# Redesigning a minibinder against a DUF7480 domain-containing protein

Target sequence: MKRIFPLAFPFLLAGCPSIGDRIPVDYPATANLREGKVCITVQPQGDEKLAGISIYRLDEAQSRTFKFFDPLQDVAPNQCVPDEGYVFTPGQQYHFSAKLVSLNKQQAGEFPSAREFVAEFALQQAATELRLVSLPPSH

Starting binder: QSKEERQLLKLIRDFYRELRKIYRTFLRNLENGMSEEEAEEKYERDVEKLYEKYSLLDGVDFEEYYEKSQ

Predicted complex (target, then binder):
Amino acid sequence: MKRIFPLAFPFLLAGCPSIGDRIPVDYPATANLREGKVCITVQPQGDEKLAGISIYRLDEAQSRTFKFFDPLQDVAPNQCVPDEGYVFTPGQQYHFSAKLVSLNKQQAGEFPSAREFVAEFALQQAATELRLVSLPPSH
Amino acid sequence: QSKEERQLLKLIRDFYRELRKIYRTFLRNLENGMSEEEAEEKYERDVEKLYEKYSLLDGVDFEEYYEKSQ
């Protein structure tokens, strides 16, 4: 018999399933260079605002930088998502995640009320210029 | 401990604290006469919202960091 708690309670003290099990679809973000700097863009819908970001090197997935925005920040499709001064190093590969939240859906009790946009990319130093290469989605 | 690691530990501690509150609410609802089906359904919705709240932590090994945060 499956109780409503078996998956949650055995993992409360000894471990937890991946949080992503609840929101199985990541949306693609776009990564490119703008004036020599990493620029991540997303596609907001409705009243969505930026709630947070997560950035990590692909070879250090357990050492992540998180930034949470309170109040929520406006975000536009052509605007670089704030990285809050995160330093991207040439020769490294990154995962950049941006979480967008609809306050209207949240206040109405709708689920899901958030979407997560992800870009994975590599930075390369080629001669005198920086290059950004988008990586295929990981599964 | 880096600043990032301290922030992560705090977030994981907060997550487990909120999850415990959701479980206590479920038990209280049963004690107050809510049907098992209704209480379970509410518990599932509350947990779904909690997981969404912490979705930026997807892929983090909570067990490893939770033990460090105690």

Every structure and outcome here is a computational prediction, with no laboratory measurement behind it.

## Y54→H

Problem: Would Y54→H, in the binder's second helix, tighten or loosen its grip on the target?

Solution: Loosen it, according to the prediction. Y54 only grazes target I19 and K99, yet the histidine mutant cannot be placed reliably on the target. Such light contacts don't explain the loss. The starting binder remains the working design.

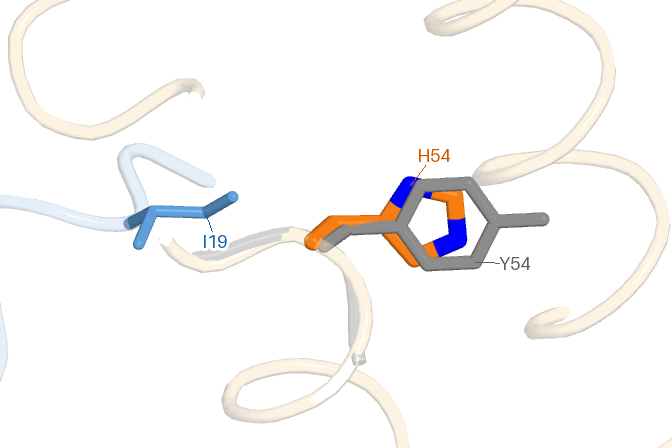
Binder Y54→H near target I19, with the old side chain in gray, the new one in orange and the target in blue. These views use one predicted model apiece and draw its polar contacts as dashes; only those that persist from model to model count as bonds in the text.

## Y43→F and E52→Q

Problem: Should I prioritize Y43→F with E52→Q, both in helix 2, when choosing binders to make?

Solution: No, predicted binding falls. Y43 rests against target F9, while E52 lies along target loop residues F111 to A114 and hydrogen-bonds to S113 and A114. The mutant has no dependable binding mode. Disturbed loop bonds are a plausible cause, but the two changes can't be separated.

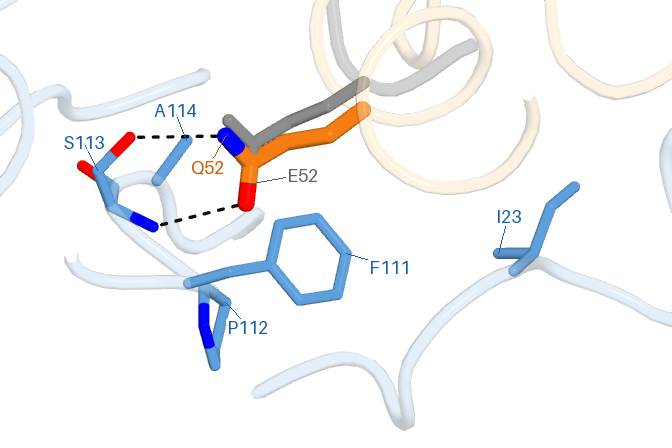
E52→Q beside target I23 and F111 to A114.

## Y23→W and Y65→F

Problem: Do Y23→W in helix 1 and Y65→F in helix 3 hurt binding?

Solution: Yes, they hurt predicted binding. The larger ring at 23 meets target P10 instead of F9. Position 65 loses its hydroxyl and its hydrogen bond to the backbone of target Q62. Either change could be responsible.

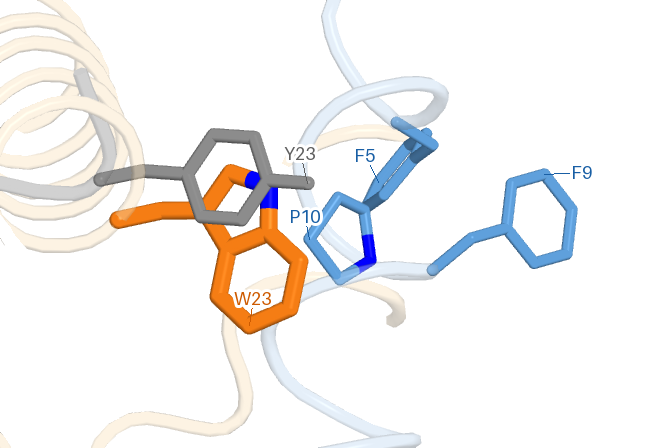
Y23→W with target F5, F9 and P10.

## L56→F and F62→M

Problem: Do L56→F in helix 2 and F62→M in helix 3 reduce affinity?

Solution: No, they raise predicted affinity, and this mutant becomes the working design. L56 sits against target strand residues G52, I53, S54, F66, F68 and K99. Phenylalanine keeps these neighbours, reaches target S97 and E116, and adds a backbone hydrogen bond to target R64.

The binder also shifts. Position 62 leaves target I19, L57 leaves target F66, and D58 loses its bond to target G20. Fuller coverage of the strands may outweigh those losses, though this pair alone can't assign credit.

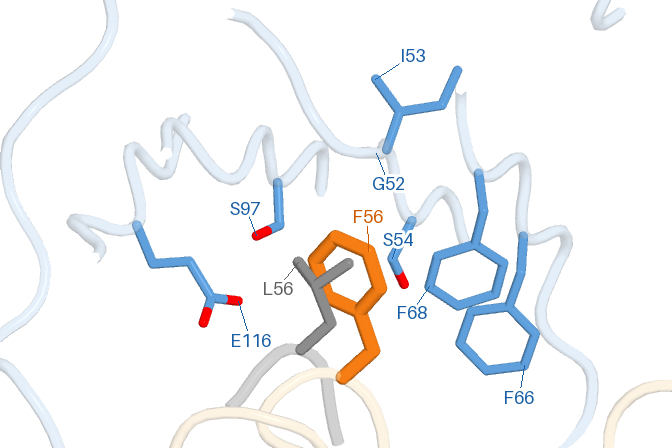
L56→F among target G52, I53, S54, F66, F68, S97 and E116.

## E64→K

Problem: Good or bad for binding: E64→K in helix 3?

Solution: Good, as modelled, so K64 joins the working design. Neither side chain holds a lasting contact with the target, but binder D58 regains its hydrogen bond to the backbone of target G20. The charge reversal presumably acts indirectly.

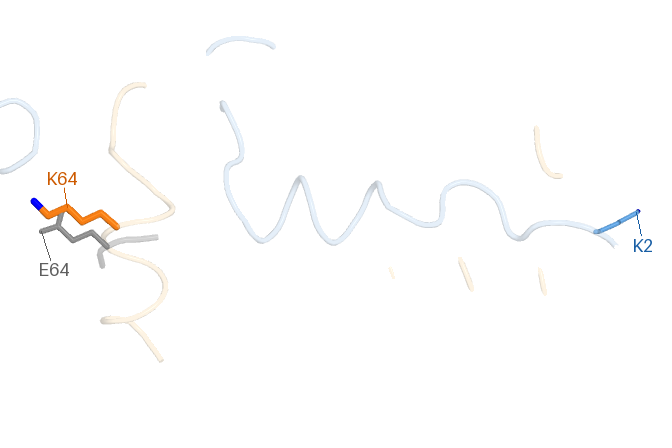
E64→K with target K2.

## F56→L

Problem: Does returning to leucine with F56→L favour or disfavour binding?

Solution: It strongly disfavours predicted binding. Position 56 loses target S97, E116 and the bond to R64. The binder shifts, and its S55 stops bonding to target K99. Gains elsewhere, including a salt bridge from E48 to target R22, don't compensate. This single change shows that F56 matters in its own right, probably because the ring covers more of the strand surface.

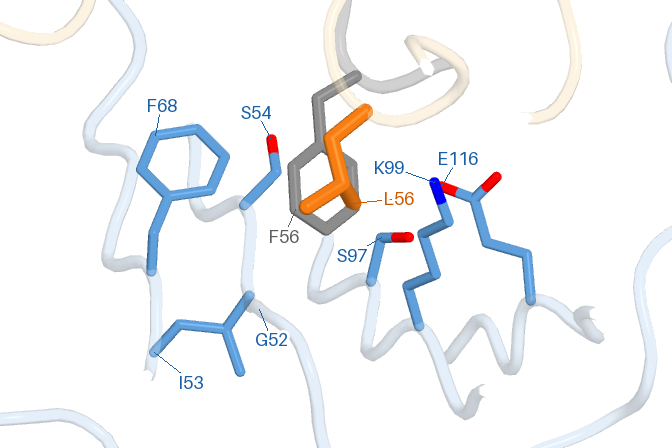
F56→L among target G52, I53, S54, F68, S97, K99 and E116.

## L11→I

Problem: Would L11→I in helix 1 tighten or loosen the grip?

Solution: The computed grip loosens sharply. Both isomers lie against target F66 and F68, so the contacts offer no explanation. Isoleucine branches closer to the backbone and may fit these rings less comfortably.

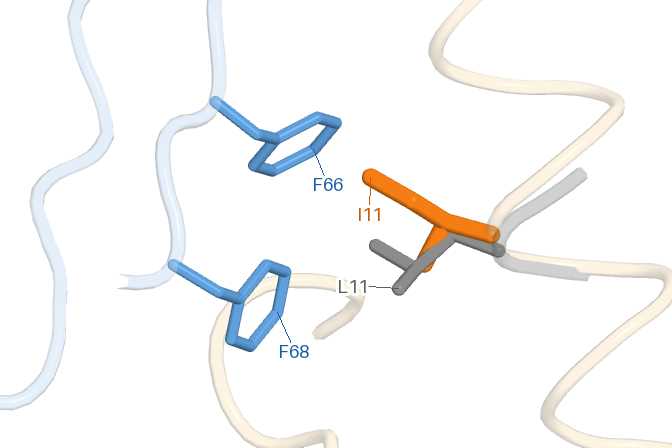
L11→I beside target F66 and F68.

## E52→S

Problem: Should E52→S be a priority to make?

Solution: No, expected binding falls steeply. Glutamate hydrogen-bonds to target S113 and the backbone of S113 and A114, whereas the serine mutant yields no trustworthy complex. Serine is much shorter, and the earlier glutamine mutant kept the length without the charge. Both properties may matter, although that mutant also carried Y43→F.

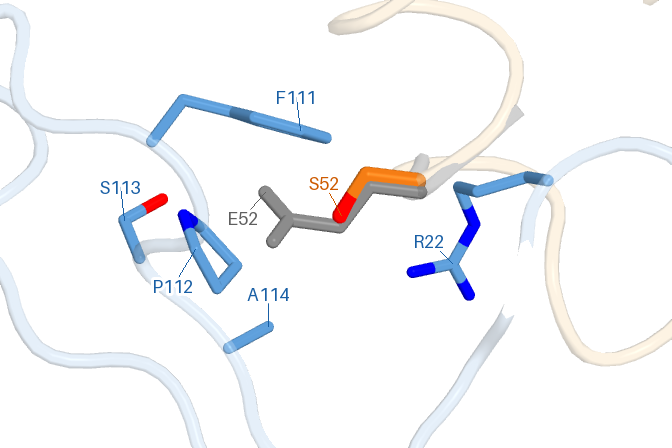
E52→S with target R22 and F111 to A114.

## L8→F

Problem: Does L8→F in helix 1 hurt binding?

Solution: Yes, it is predicted to hurt. Leucine and phenylalanine both touch target F66, leaving the cause unclear. Unlike at position 56, the ring finds no new partners, so it may just add awkward bulk.

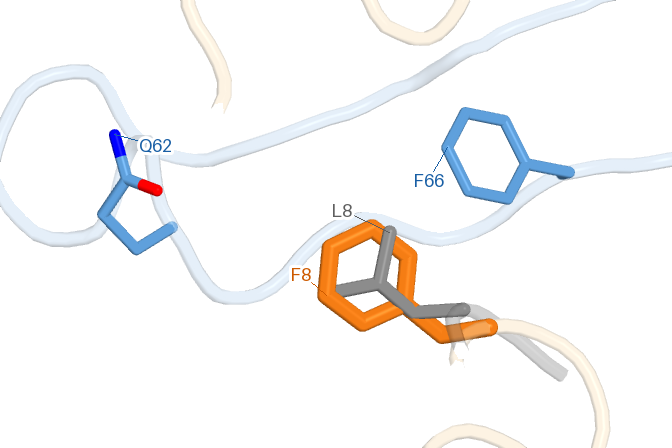
L8→F near target Q62 and F66.

## F56→T and V60→K

Problem: Does F56→T, together with V60→K in the binder's loop, reduce affinity?

Solution: Yes, computed affinity drops greatly, and the binder's placement becomes uncertain. Threonine is probably too small to cover the strands as F56 does. V60 leans on target R64, where lysine could bring like charges together. Their shares of the loss are unknown.

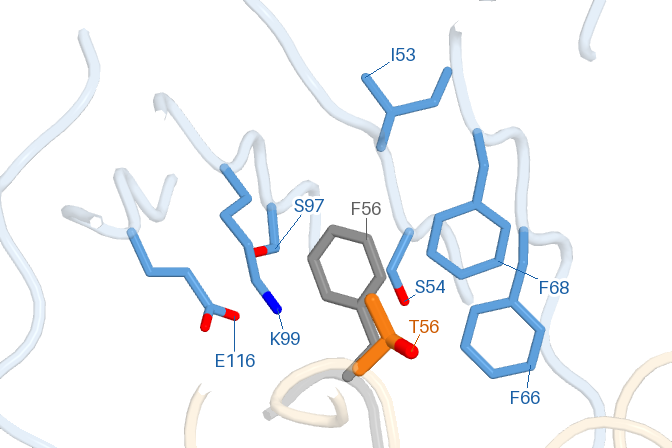
F56→T, overlaid on the working design's pose, with target I53, S54, F66, F68, S97, K99 and E116.

## M62→R

Problem: Is M62→R good or bad for binding?

Solution: Very bad, the prediction says. M62 only brushes target P17 and I19, yet with arginine no convincing bound arrangement emerges. A charged group may be unwelcome beside these nonpolar residues.

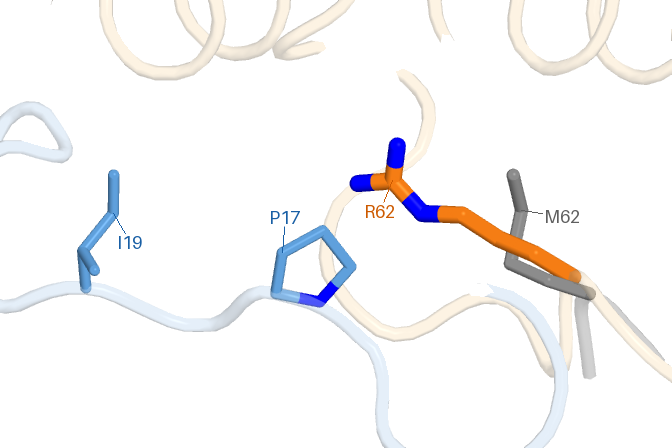
M62→R near target P17 and I19.

## E48→D

Problem: Does E48→D in helix 2 favour or disfavour binding?

Solution: It favours modelled binding, and the working design takes on D48. Aspartate keeps glutamate's contact with target F111 and adds a salt bridge to target R22, suggesting that the shorter chain positions the charge better. Binder V47 also meets R22 and binder L19 meets target L12, while K49 leaves target F111.

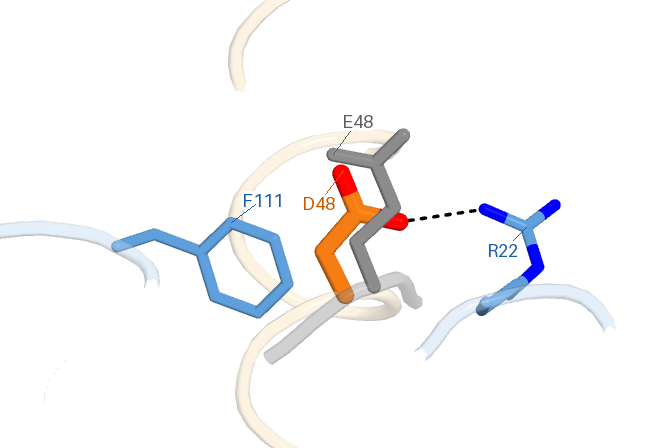
E48→D with target R22 and F111.

## L57→F and M62→I

Problem: Would L57→F in helix 2, paired with M62→I, tighten or loosen the grip?

Solution: Loosen it considerably, by prediction. L57 skims target I19 and R64, while F57 settles against target I19 and F66. Position 62 stays at the fringe of I19. Elsewhere, binder Q7 loses its hold on F66, hydrogen bond included, and E44 loses its salt bridge to target R22. The new packing may come at the expense of these polar links, but neither change is isolated.

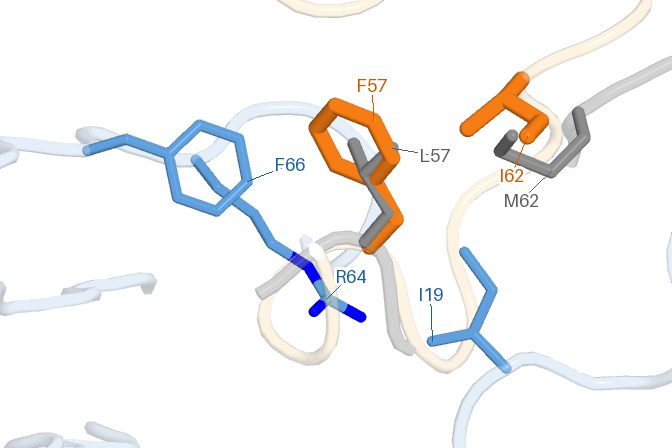
L57→F and M62→I with target I19, R64 and F66.

## Y51→F and S55→L

Problem: Should I prioritize Y51→F with S55→L, both in helix 2?

Solution: No, predicted binding is far weaker. Position 51 keeps target I19 and R22 but loses C16. S55 hydrogen-bonds to target K99 and E116, and leucine can only press a greasy side chain against those charged residues. Binder F56 also loses touch with E116.

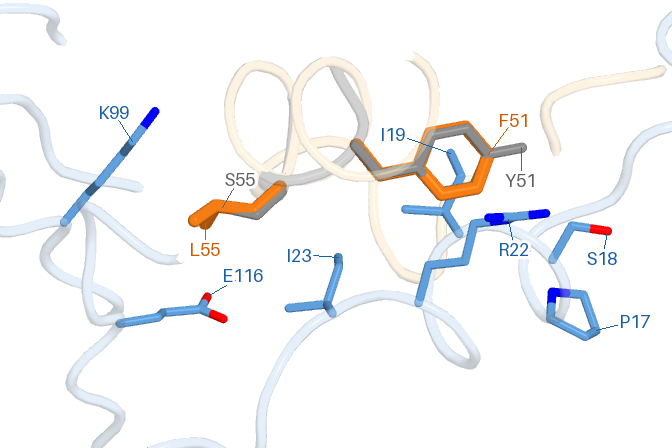
Y51→F and S55→L with target residues including I19, R22, I23, K99 and E116.

## Y51→F

Problem: Does Y51→F alone hurt binding?

Solution: No, computed binding is essentially unchanged, and the working design keeps Y51. The ring again holds target I19 and R22 while losing C16, so the hydroxyl seems dispensable. That points to S55→L, with its lost hydrogen bonds, as the likely problem in the previous mutant.

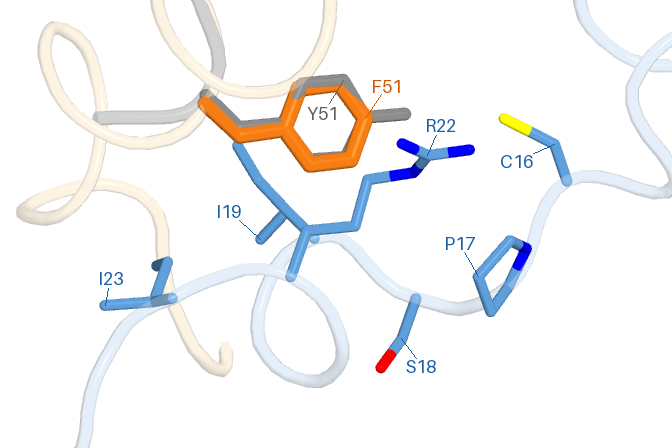
Y51→F beside target C16 to I19, R22 and I23.

## D48→I and M62→Q

Problem: Do D48→I and M62→Q reduce affinity?

Solution: Yes, they greatly reduce expected affinity. Isoleucine touches target R22 and F111 but cannot form aspartate's salt bridge, and Q62 loses methionine's faint contact with target I19. The binder shifts, with V47 and Y51 both coming off R22. The missing salt bridge is a reasonable suspect, though Q62 may contribute.

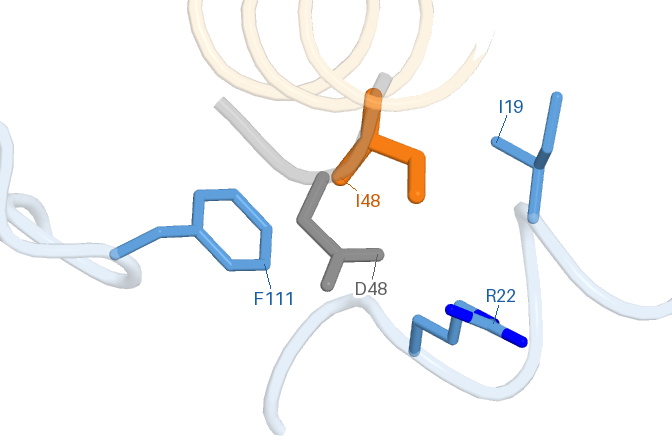
D48→I with target I19, R22 and F111.

## D58→Y

Problem: Good or bad for binding: D58→Y in the binder's loop?

Solution: Neither, as predicted, so D58 stays. Tyrosine gives up the hydrogen bond to target G20 and lies against target G20, I23 and P24, keeping the backbone bond to target R64. Added packing may roughly offset what is lost.

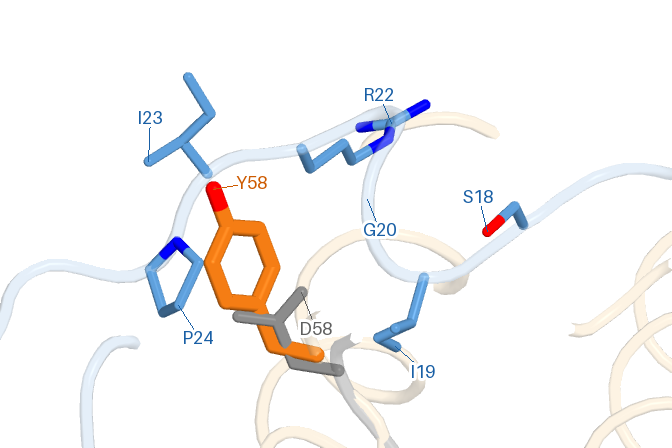
D58→Y with target S18 to G20 and R22 to P24.

## R45→K

Problem: Does R45→K in helix 2 favour or disfavour binding?

Solution: It is predicted to do neither, and R45 stays. Both side chains are positive, and neither engages the target consistently. The binder shifts and its L19 leaves target L12, at no evident cost.

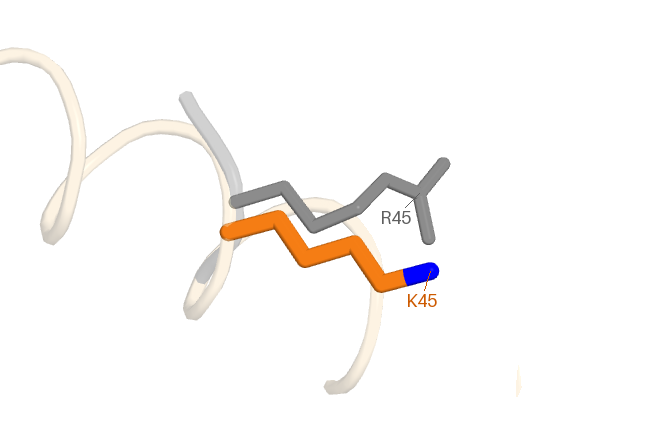
R45→K, with no target residue close enough to draw.

## What this target wants from a binder

The best design carries E48→D, L56→F, F62→M and E64→K. It is predicted to bind far better than the starting binder, with a confidently modelled interface.

Final sequence: QSKEERQLLKLIRDFYRELRKIYRTFLRNLENGMSEEEAEEKYERDVDKLYEKYSFLDGVDMEKYYEKSQ

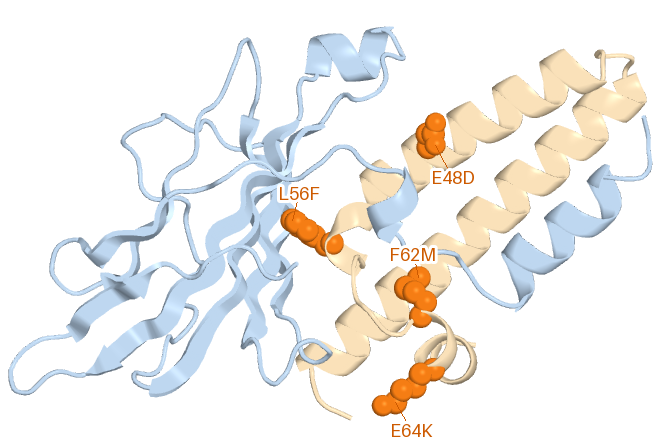
The final complex, with the target in pale blue, the binder in pale orange and the changed side chains as orange spheres.

The predictions favour an interface centred on the binder's second helix. Position 56 wants phenylalanine, spread across the target's strands. Around it, they favour aspartate at 48 to pair with target R22, glutamate at 52 to bond with the target loop at S113 and A114, and probably a small hydrogen-bonding residue at 55 for target K99 and E116. Either tyrosine or phenylalanine serves at 51.

In helix 1, leucine is preferred at 8 and 11, both against target F66. In helix 3, lysine beats glutamate at 64 despite making no stable contact. Tyrosine at 58 and lysine at 45 are tolerated without gain.

The predictions argue against shrinking 52 or 56, and against phenylalanine at 8, isoleucine at 11, histidine at 54 or arginine at 62. Those last two positions hardly touch the target, so light contact is no guarantee that a residue is free to change. Paired mutants also suggest avoiding hydrophobic replacements at 48 and 55, where the target offers charged partners.